The nanobody in this run covered a mixed surface on a plasmid stabilization protein from an unclassified Chloroflexota bacterium: a stretch of strands with their neighboring loops and a bit of helix, where hydrophobic side chains lay among charged ones.

Target sequence: MARAIRYHEQFRQDLDERVRWLARDRSPEQSESLQRELRAFIKRVTAFPGLGEEVEKIDTISYRVRLLGEPLPYLVWYSYDEADADGAVSLLMLLHEAQDRARFDPHRFDDE

Starting nanobody: EVQLVESGGGLVQAGGSLRLSCVASGITSRPSNVAWYRQPPGNERDWVATILGDQTSYADSVKGRFTVSRDNAKNTLYLQMNSLEPEDTATYYCWDWRRQIWGQGTLVTVSS

Predicted complex (target, then binder):
């Protein structure tokens, strides 16, 4: 019973920026590896949304974070409604470990 | 009212080891997930390592020398630093993912 996936606009922007940066400043292979690891994460999290670590919970909505596979220093922040077994998993942000931690605020997404 | 308290810093010769601890002070909480940062004298704060649930990640500059860990019996998060180099001299901070707060820092000085 895999859940549907939803992409927040911030996540799409994060991914696009990182894919472009890797292709420009590293190699196309590193950019492809990120995208491959993200697809693997999506498959797992839609089957098991409790996969990541809960960093906040607002009502029944669990906000979680998970590192993408080794050796990539990227975090995916996502949410799902624990009370709705058929609800979508929402991808919220893609972060590099070195990025400013101020971007990591669950209340940015209360309106979603 | 809740503070993170780092400890274990000090003066050590190159090649030596130190273990830093991160404990939440206050009545009700302990950090379960931590990112470690360091700020060398006169420089910006740099990411060092992350422990997030069952996952860990490390900056390239410390990989193989530093280890993050959790001691559930003591409710304490550790940064084990081995094979220390003068370039590791910095104030080390922990950052709590759940509360999004910084500790006060603990100074590590590595002499040549």
């Amino acid at each position: 019973m895999a859940r549907a996936i939803r992409y927040h606009e911030q996540f799409r922007q994060d991914l696009d920026e990182r894919v472009r940066w890797l292709a420009r400043d590293r190699s196309p292979e590193q950019s492809e590896s990120l995208q491959r690891e993200l697809r693997a994460f999506i498959k797992r999290v839609t089957a098991f949304p409790g996969l990541g670590e809960e960093v906040e919970k607002i009502d029944t909505i669990s906000y979680r974070v998970r590192l993408l596979g080794e050796p990539l220093p990227y975090l995916v922040w996502y949410s799902y409604d624990e009370a709705d077994a058929d609800g979508a998993v929402s991808l919220l942000m893609l972060l590099h470990e070195a990025q400013d931690r101020a971007r990591f605020d669950p209340h940015r997404f209360d309106d979603e | 009212e809740v503070q993170l308290v780092e400890s274990g810093g000090g003066l050590v010769q190159a090649g030596g080891s130190l273990r830093l601890s991160c404990v939440a002070s206050g009545i009700t909480s302990r950090p379960s997930n931590v990112a470690w940062y360091r700020q060398p004298p006169g420089n910006e704060r740099d990411w060092v390592a992350t422990i997030l649930g069952d996952q860990t990640s490390y900056a390239d500059s410390v990989k193989g020398r530093f280890t993050v860990s959790r001691d559930n019996a003591k409710n304490t998060l550790y940064l084990q630093m081995n094979s220390l180099e003068p370039e590791d001299t910095a104030t080390y901070y922990c950052w709590d993912w759940r509360r999004q707060i910084w500790g006060q820092g603990t100074l590590v000085t590595v002499s040549s």

Numbering runs sequentially along each chain, without an antibody scheme, and all edits were to the binder. The structures and binding outcomes were computational estimates, and none was measured.

At the start, the binder's CDR2 loop lay against target Glu53, Val65, Arg66, Leu67 and Glu97, while CDR3 reached Val55, Leu75, Arg101 and Phe104. Each step edited the working design, the best so far, and was compared with it.

## Step 1: A35I, L52A, S57G

Given A35I, L52A and S57G, the model expected greatly diminished binding, and found no reliable pose. In CDR2, Leu52 had rested on target Glu53 and Val65, and Ser57 had hydrogen-bonded to Glu97. Trimming both may have removed support, while isoleucine added bulk where CDR1's Ala35 had only grazed target Arg101.

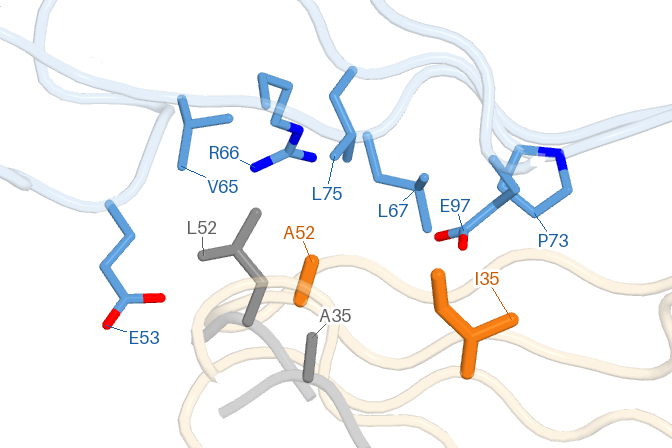
L52A and A35I near target Glu53, Val65 and Glu97, with old side chains gray, new ones orange and target residues blue. In every panel, a dashed line is a polar contact in that particular model; a bond that most other predictions lack is treated as absent in the text.

## Step 2: S32R, N33L, W95Y

S32R, N33L and W95Y left the nanobody a stronger predicted binder. In CDR1, Arg32 formed a salt bridge with target Glu53 where serine had made no lasting contact, and Leu33 reached Leu75. In CDR3, Tyr95 kept the tryptophan's contact with target Arg101 but lost Phe104. Nearby, binder Arg98 engaged target Val55 and Glu56. CDR1's better chemical match plausibly helped, and all three edits were carried forward.

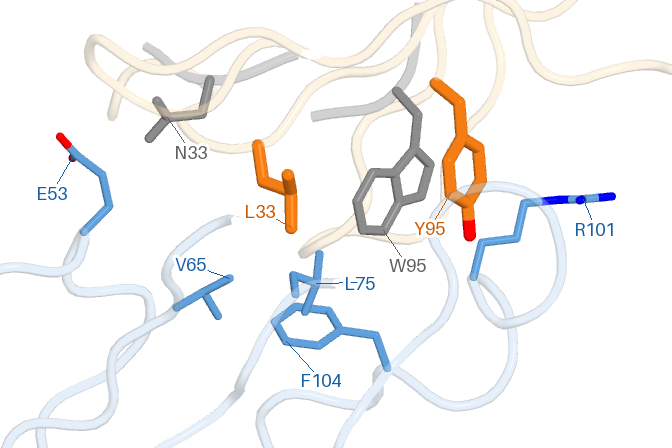
N33L and W95Y with target Leu75, Arg101 and Phe104.

## Step 3: L33P, Q55N, Y95R, R98L

Modeling suggested that L33P, Q55N, Y95R and R98L loosened binding sharply, leaving no dependable complex. Leucine could not reproduce Arg98's salt bridge to target Glu56, and Arg95 risked repelling target Arg101. Proline constrained CDR1, while asparagine shortened a side chain that had bonded to target Leu67's backbone.

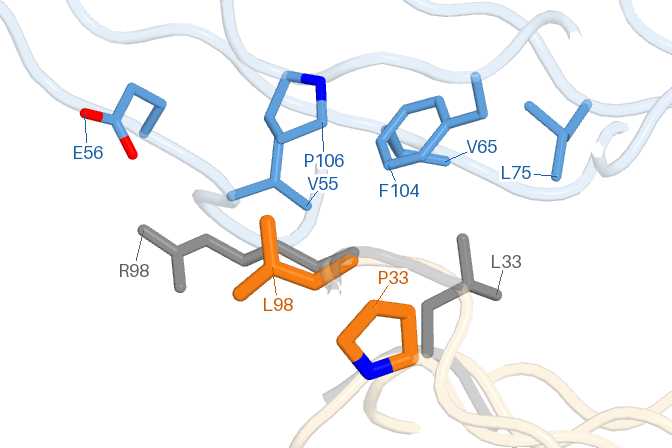
R98L and L33P laid onto the earlier pose, near target Glu56 and Leu75.

## Step 4: L52D, Y95D, Q100F

It seemed that L52D, Y95D and Q100F left predicted affinity far lower, with no settled pose. Asp52 put a negative charge by target Glu53 and the hydrophobic Val65 and Leu67, a likely mismatch. CDR3 also lost Tyr95's ring and Gln100, which had hydrogen-bonded to the target backbone at Ala102 and Phe104.

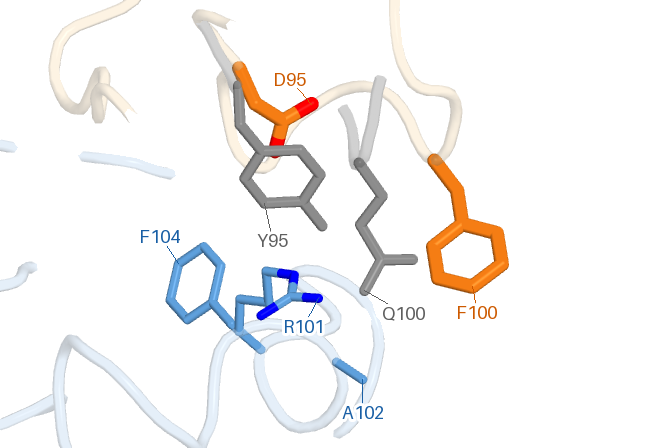
Q100F and Y95D laid onto the earlier pose, beside target Arg101, Ala102 and Phe104.

## Step 5: L52V

For the L52V variant, binding was expected to be weaker than the working design's. Valine still touched target Glu53 and Leu67 but lost Val65 and Arg66, and binder Leu33 came off target Leu75. The shorter side chain probably filled this CDR2 site less completely.

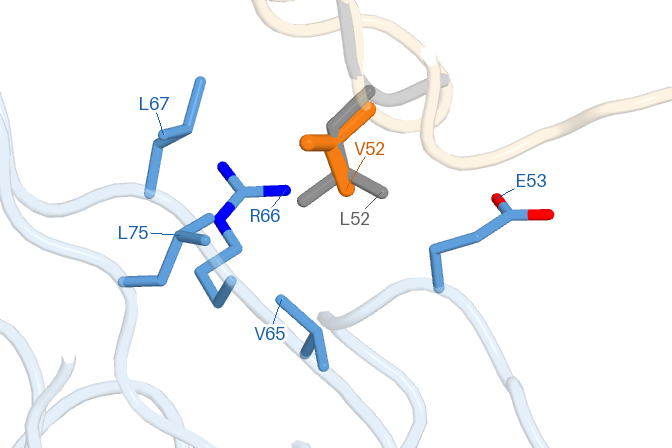
L52V among target Glu53, Val65, Arg66 and Leu67.

## Step 6: Q55L

Given Q55L alone, the model expected severely diminished binding. Leucine lay against target Arg66 and Leu67 just as glutamine had, but the hydrogen bond to Leu67's backbone vanished. Since leucine has no polar tip, this pointed to the glutamine's amide as an anchor for CDR2.

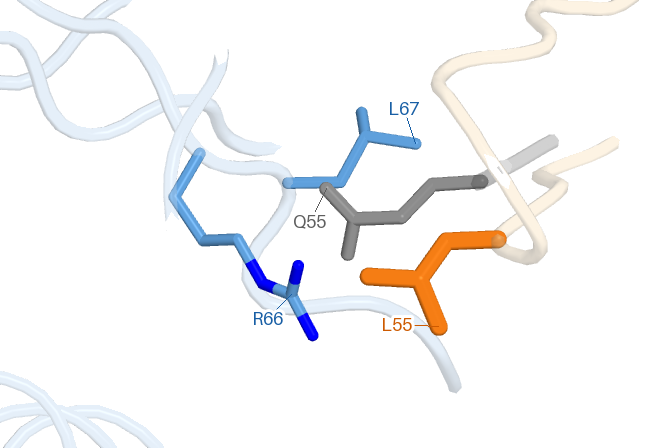
Q55L beside target Arg66 and Leu67.

## Step 7: R32L, D54G, T56I, Y95W

R32L, D54G, T56I and Y95W left a much weaker predicted binder, in a shifted pose. Leu32 gave up the salt bridge to target Glu53, and Trp95 did not hold Arg101, although it had in the starting design. CDR2 positions 54 and 56 had been marginal, so the losses at 32 and 95 seemed likelier causes.

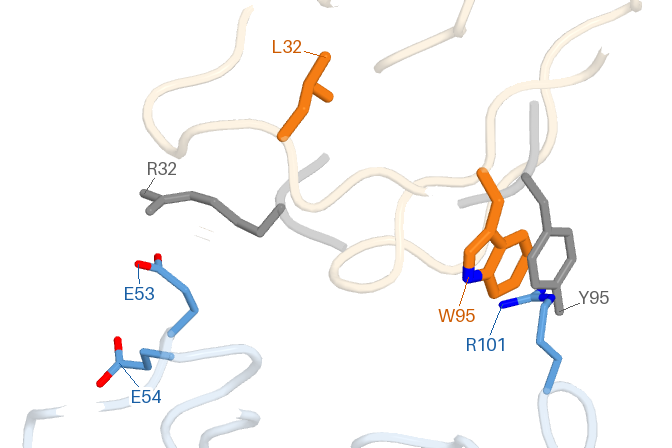
Y95W and R32L with target Glu53, Glu54 and Arg101.

## Step 8: L52Y, Q55Y, R98Y

The calculations suggested that L52Y, Q55Y and R98Y loosened binding drastically, and no convincing pose emerged. Two large rings may have crowded CDR2 against target Arg66 and Leu67. Gln55's amide was gone too, as was the charge that had paired Arg98 with target Glu56.

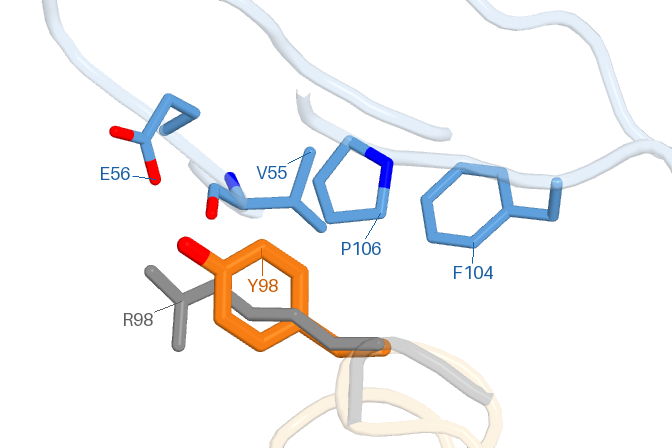
R98Y laid onto the earlier pose, near target Val55, Glu56 and Pro106.

## Step 9: T56M, W97D, R98N

T56M, W97D and R98N appeared to leave predicted affinity much lower, without a credible pose. Binder Trp97 had spread across target Leu75, Glu97, Asp100, Arg101 and Phe104. A small acid could hardly cover that area and would face two other acids, making it the leading suspect.

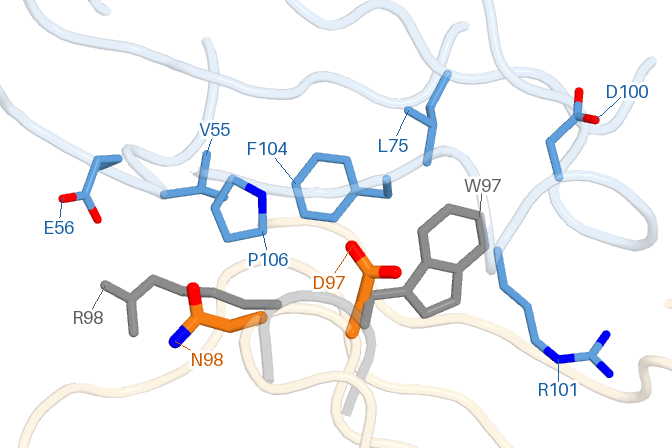
W97D and R98N with target Glu56, Leu75, Asp100, Arg101 and Phe104.

## Step 10: L52V, D54G, S57Q

With L52V, D54G and S57Q, binding was expected to fall below the working design's. The longer Gln57 bonded to the target backbone at Gly69 and Leu72, abandoning serine's bond to Glu97. Val52 lost target Arg66, and Gly54 made no lasting contact. Either the exchanged bond or the smaller valine could have contributed.

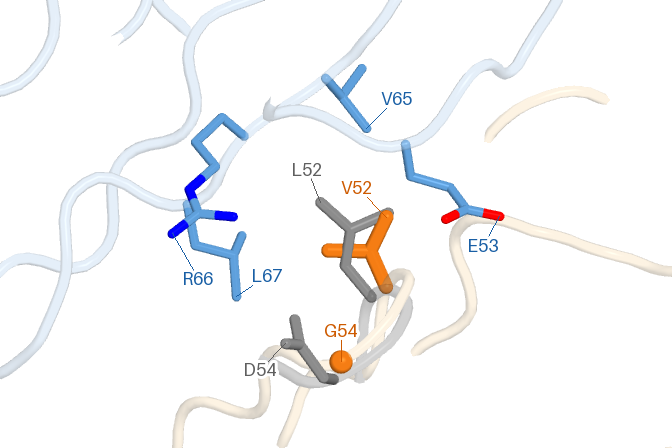
L52V and D54G near target Glu53, Val65, Arg66 and Leu67.

## Step 11: G53A, Y95F, R98Y

Given G53A, Y95F and R98Y, the model expected essentially unaltered binding, and the working design stayed. Ala53 touched target Glu53, and Phe95 held Arg101, suggesting that the tyrosine's hydroxyl was dispensable. Tyr98 traded arginine's polar bonds for packing against target Val55, Phe104 and Pro106, which may have compensated.

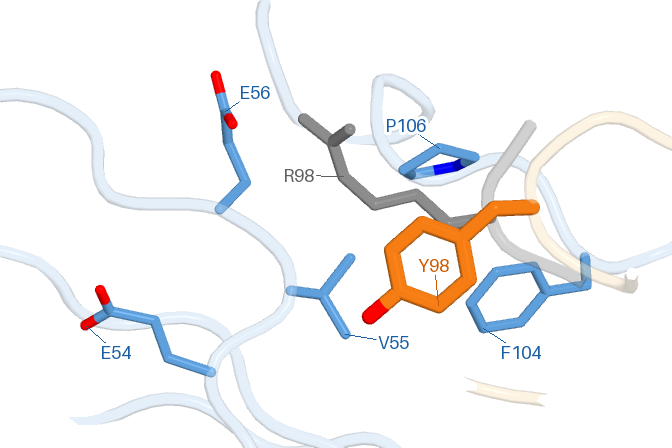
R98Y with target Val55, Glu56, Phe104 and Pro106.

## Step 12: D54K, S57K, Y95I

D54K, S57K and Y95I left a far weaker predicted binder with no trustworthy pose. Lysine might seem suited to target Glu97, but it may have been too long for the place where Ser57 had bonded. Isoleucine also removed the flat ring that had met target Arg101.

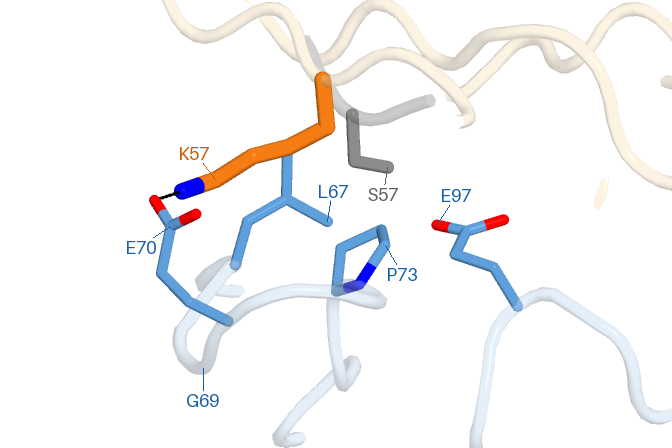
S57K near target Leu67, Glu70 and Glu97.

## Step 13: T50M, D54G, T56A, R98V

Modeling indicated that T50M, D54G, T56A and R98V loosened binding greatly, and the pose became uncertain. Methionine removed the hydroxyl with which CDR2's Thr50 had bonded to target Glu97. Valine at 98 offered neither arginine's charge nor tyrosine's broad face. Both were plausible costs.

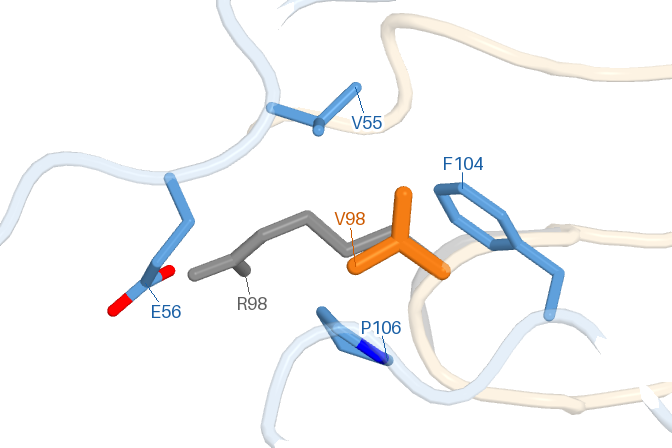
R98V laid onto the earlier pose, near target Val55, Glu56 and Pro106.

## Step 14: Y95K

Y95K by itself seemed to leave predicted affinity far lower, and no clear pose survived. Tyrosine had rested on target Arg101, and aromatic rings stack well with arginine's flat tip. Lysine probably both forfeited that packing and brought like charges together.

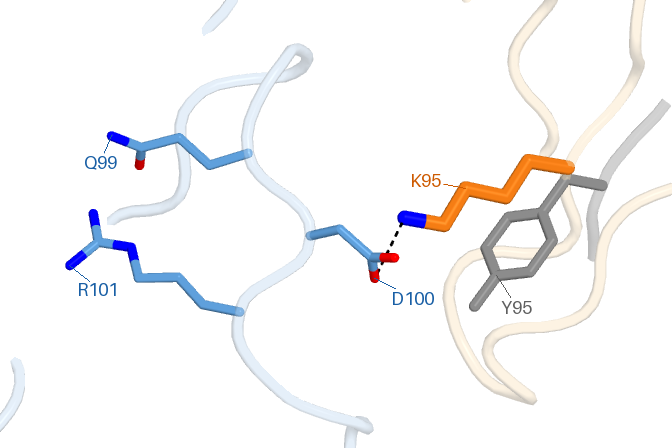
Y95K beside target Gln99, Asp100 and Arg101.

## Step 15: P31L, L52V, D54N, Y58R

For P31L, L52V, D54N and Y58R together, binding was expected to be stronger than the working design's. In CDR2, Arg58 reached target Glu70 with a salt bridge and a backbone hydrogen bond, where tyrosine had found no steady partner. Leu31 and Asn54 made no lasting contacts, and Val52 lost target Val65 and Arg66. Since L52V alone had scored poorly, Arg58 was the likeliest source of the gain, though it was never tested separately. All four edits were kept.

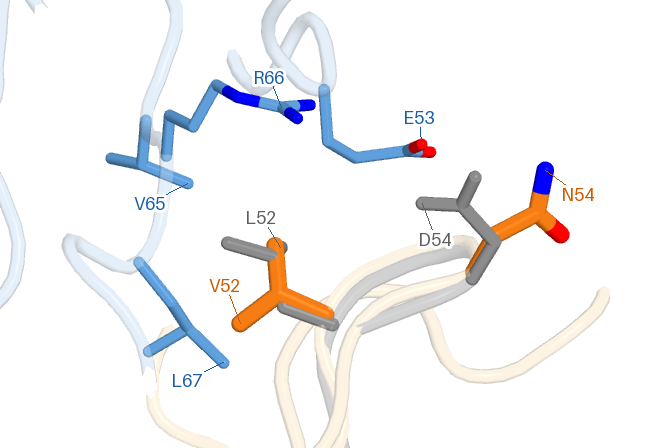
L52V and D54N near target Glu53, Val65, Arg66 and Leu67.

## Step 16: R32A, L33G, R58Q, R98K

Given R32A, L33G, R58Q and R98K, the model expected heavily diminished binding. The salt bridges from positions 32 and 58 to target Glu53 and Glu70 disappeared, and Gly33 lost leucine's packing, by then against Val65 and Phe104. Lys98 preserved arginine's polar bonds, so the other edits probably cost more.

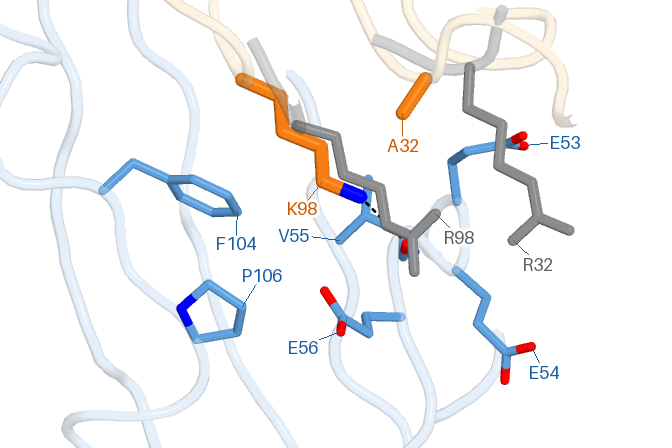
R98K and R32A with target Glu53, Val55 and Glu56.

## Step 17: L33Y, V52D, S57W, Y95E

L33Y, V52D, S57W and Y95E left a much weaker predicted binder, docked differently. Tyr33 now met target Leu67 and Glu97, Trp57 met Glu53 and Arg101, and Glu95 paired with Arg44 and Arg66, while Asp52 hardly engaged. These contacts belonged to another arrangement and said little about each residue's fit in the original one.

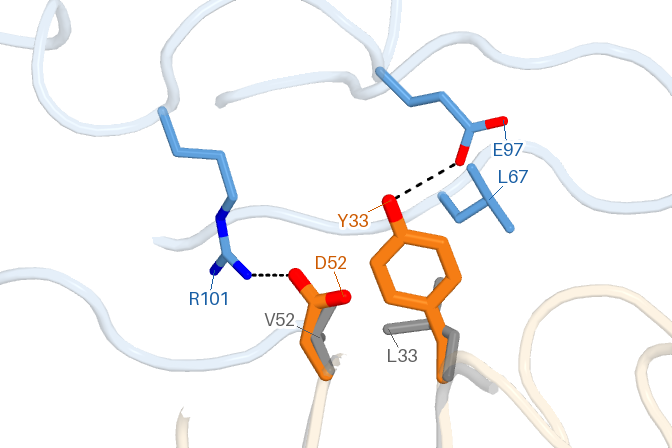
L33Y and V52D with target Leu67, Glu97 and Arg101, the old binder laid onto the new pose.

## Step 18: R32T, L33N, R98H

The model suggested that R32T, L33N and R98H loosened binding severely, with no reliable pose. Threonine and mostly neutral histidine were poor substitutes for arginines paired with target Glu53 and Glu56. Asparagine also put a polar group by the hydrophobic Val65 and Phe104, another possible penalty.

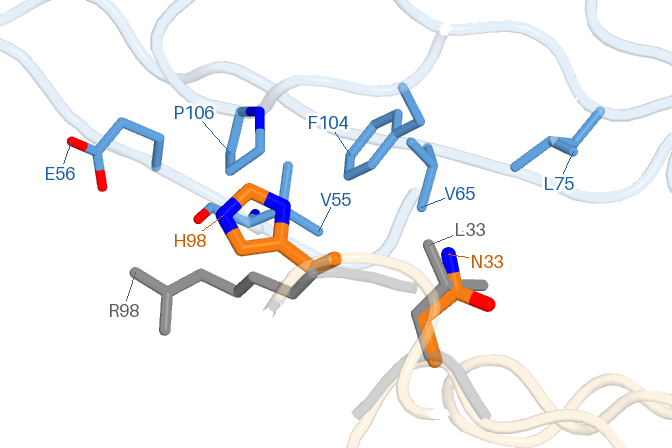
R98H and L33N laid onto the earlier pose, near target Glu56, Val65 and Phe104.

## Step 19: L33F

L33F appeared to leave predicted affinity higher, and it was kept. Leucine had touched target Val65 and Phe104, and phenylalanine held both while adding Val55 and Leu75. The larger ring likely filled this hydrophobic patch more fully.

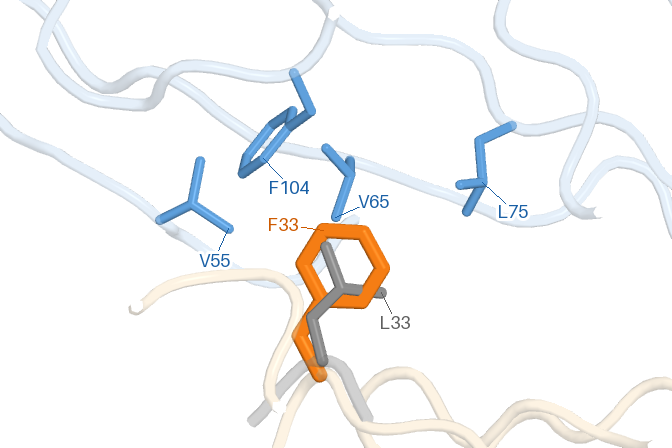
L33F among target Val55, Val65, Leu75 and Phe104.

## What the target wanted

The best design came from step 19 and carried P31L, S32R, N33F, L52V, D54N, Y58R and W95Y. Its interface was modeled with confidence, and its predicted binding was far better than the starting nanobody's.

Final nanobody: EVQLVESGGGLVQAGGSLRLSCVASGITSRLRFVAWYRQPPGNERDWVATIVGNQTSRADSVKGRFTVSRDNAKNTLYLQMNSLEPEDTATYYCYDWRRQIWGQGTLVTVSS

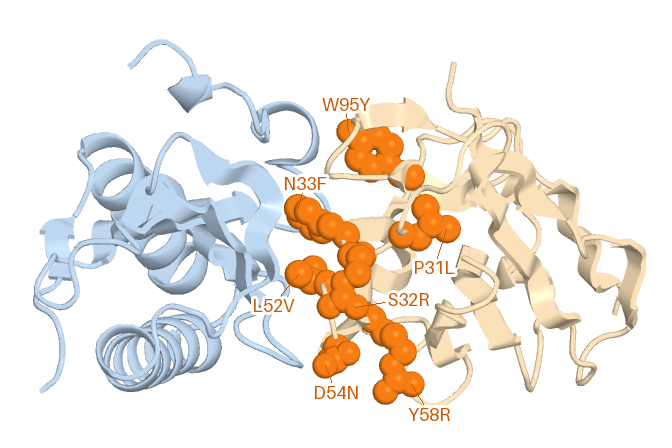
The final complex, with the target pale blue, the binder pale orange and side chains that differ from the start as orange spheres.

The predictions favored aromatic side chains at the center: binder Phe33 against target Val55, Val65, Leu75 and Phe104, Trp97 spanning Leu75 to Arg101 and Phe104, and tyrosine or phenylalanine at 95 against Arg101. Around them, they favored binder Arg32 and Arg58 facing target Glu53 and Glu70, Gln55 bonding to Leu67's backbone, and the small hydroxyls of Thr50 and Ser57 meeting Glu97. Position 52 suited an aliphatic residue, with leucine ahead of valine in the direct comparison, while 98 worked as arginine or, alongside other edits, tyrosine.

The clearest things to avoid were lysine at 95 and leucine at 55, each predicted to be very costly alone. Acids at 52 or 97 and small or polar replacements at 33 also accompanied large predicted losses, though only in combination with other edits.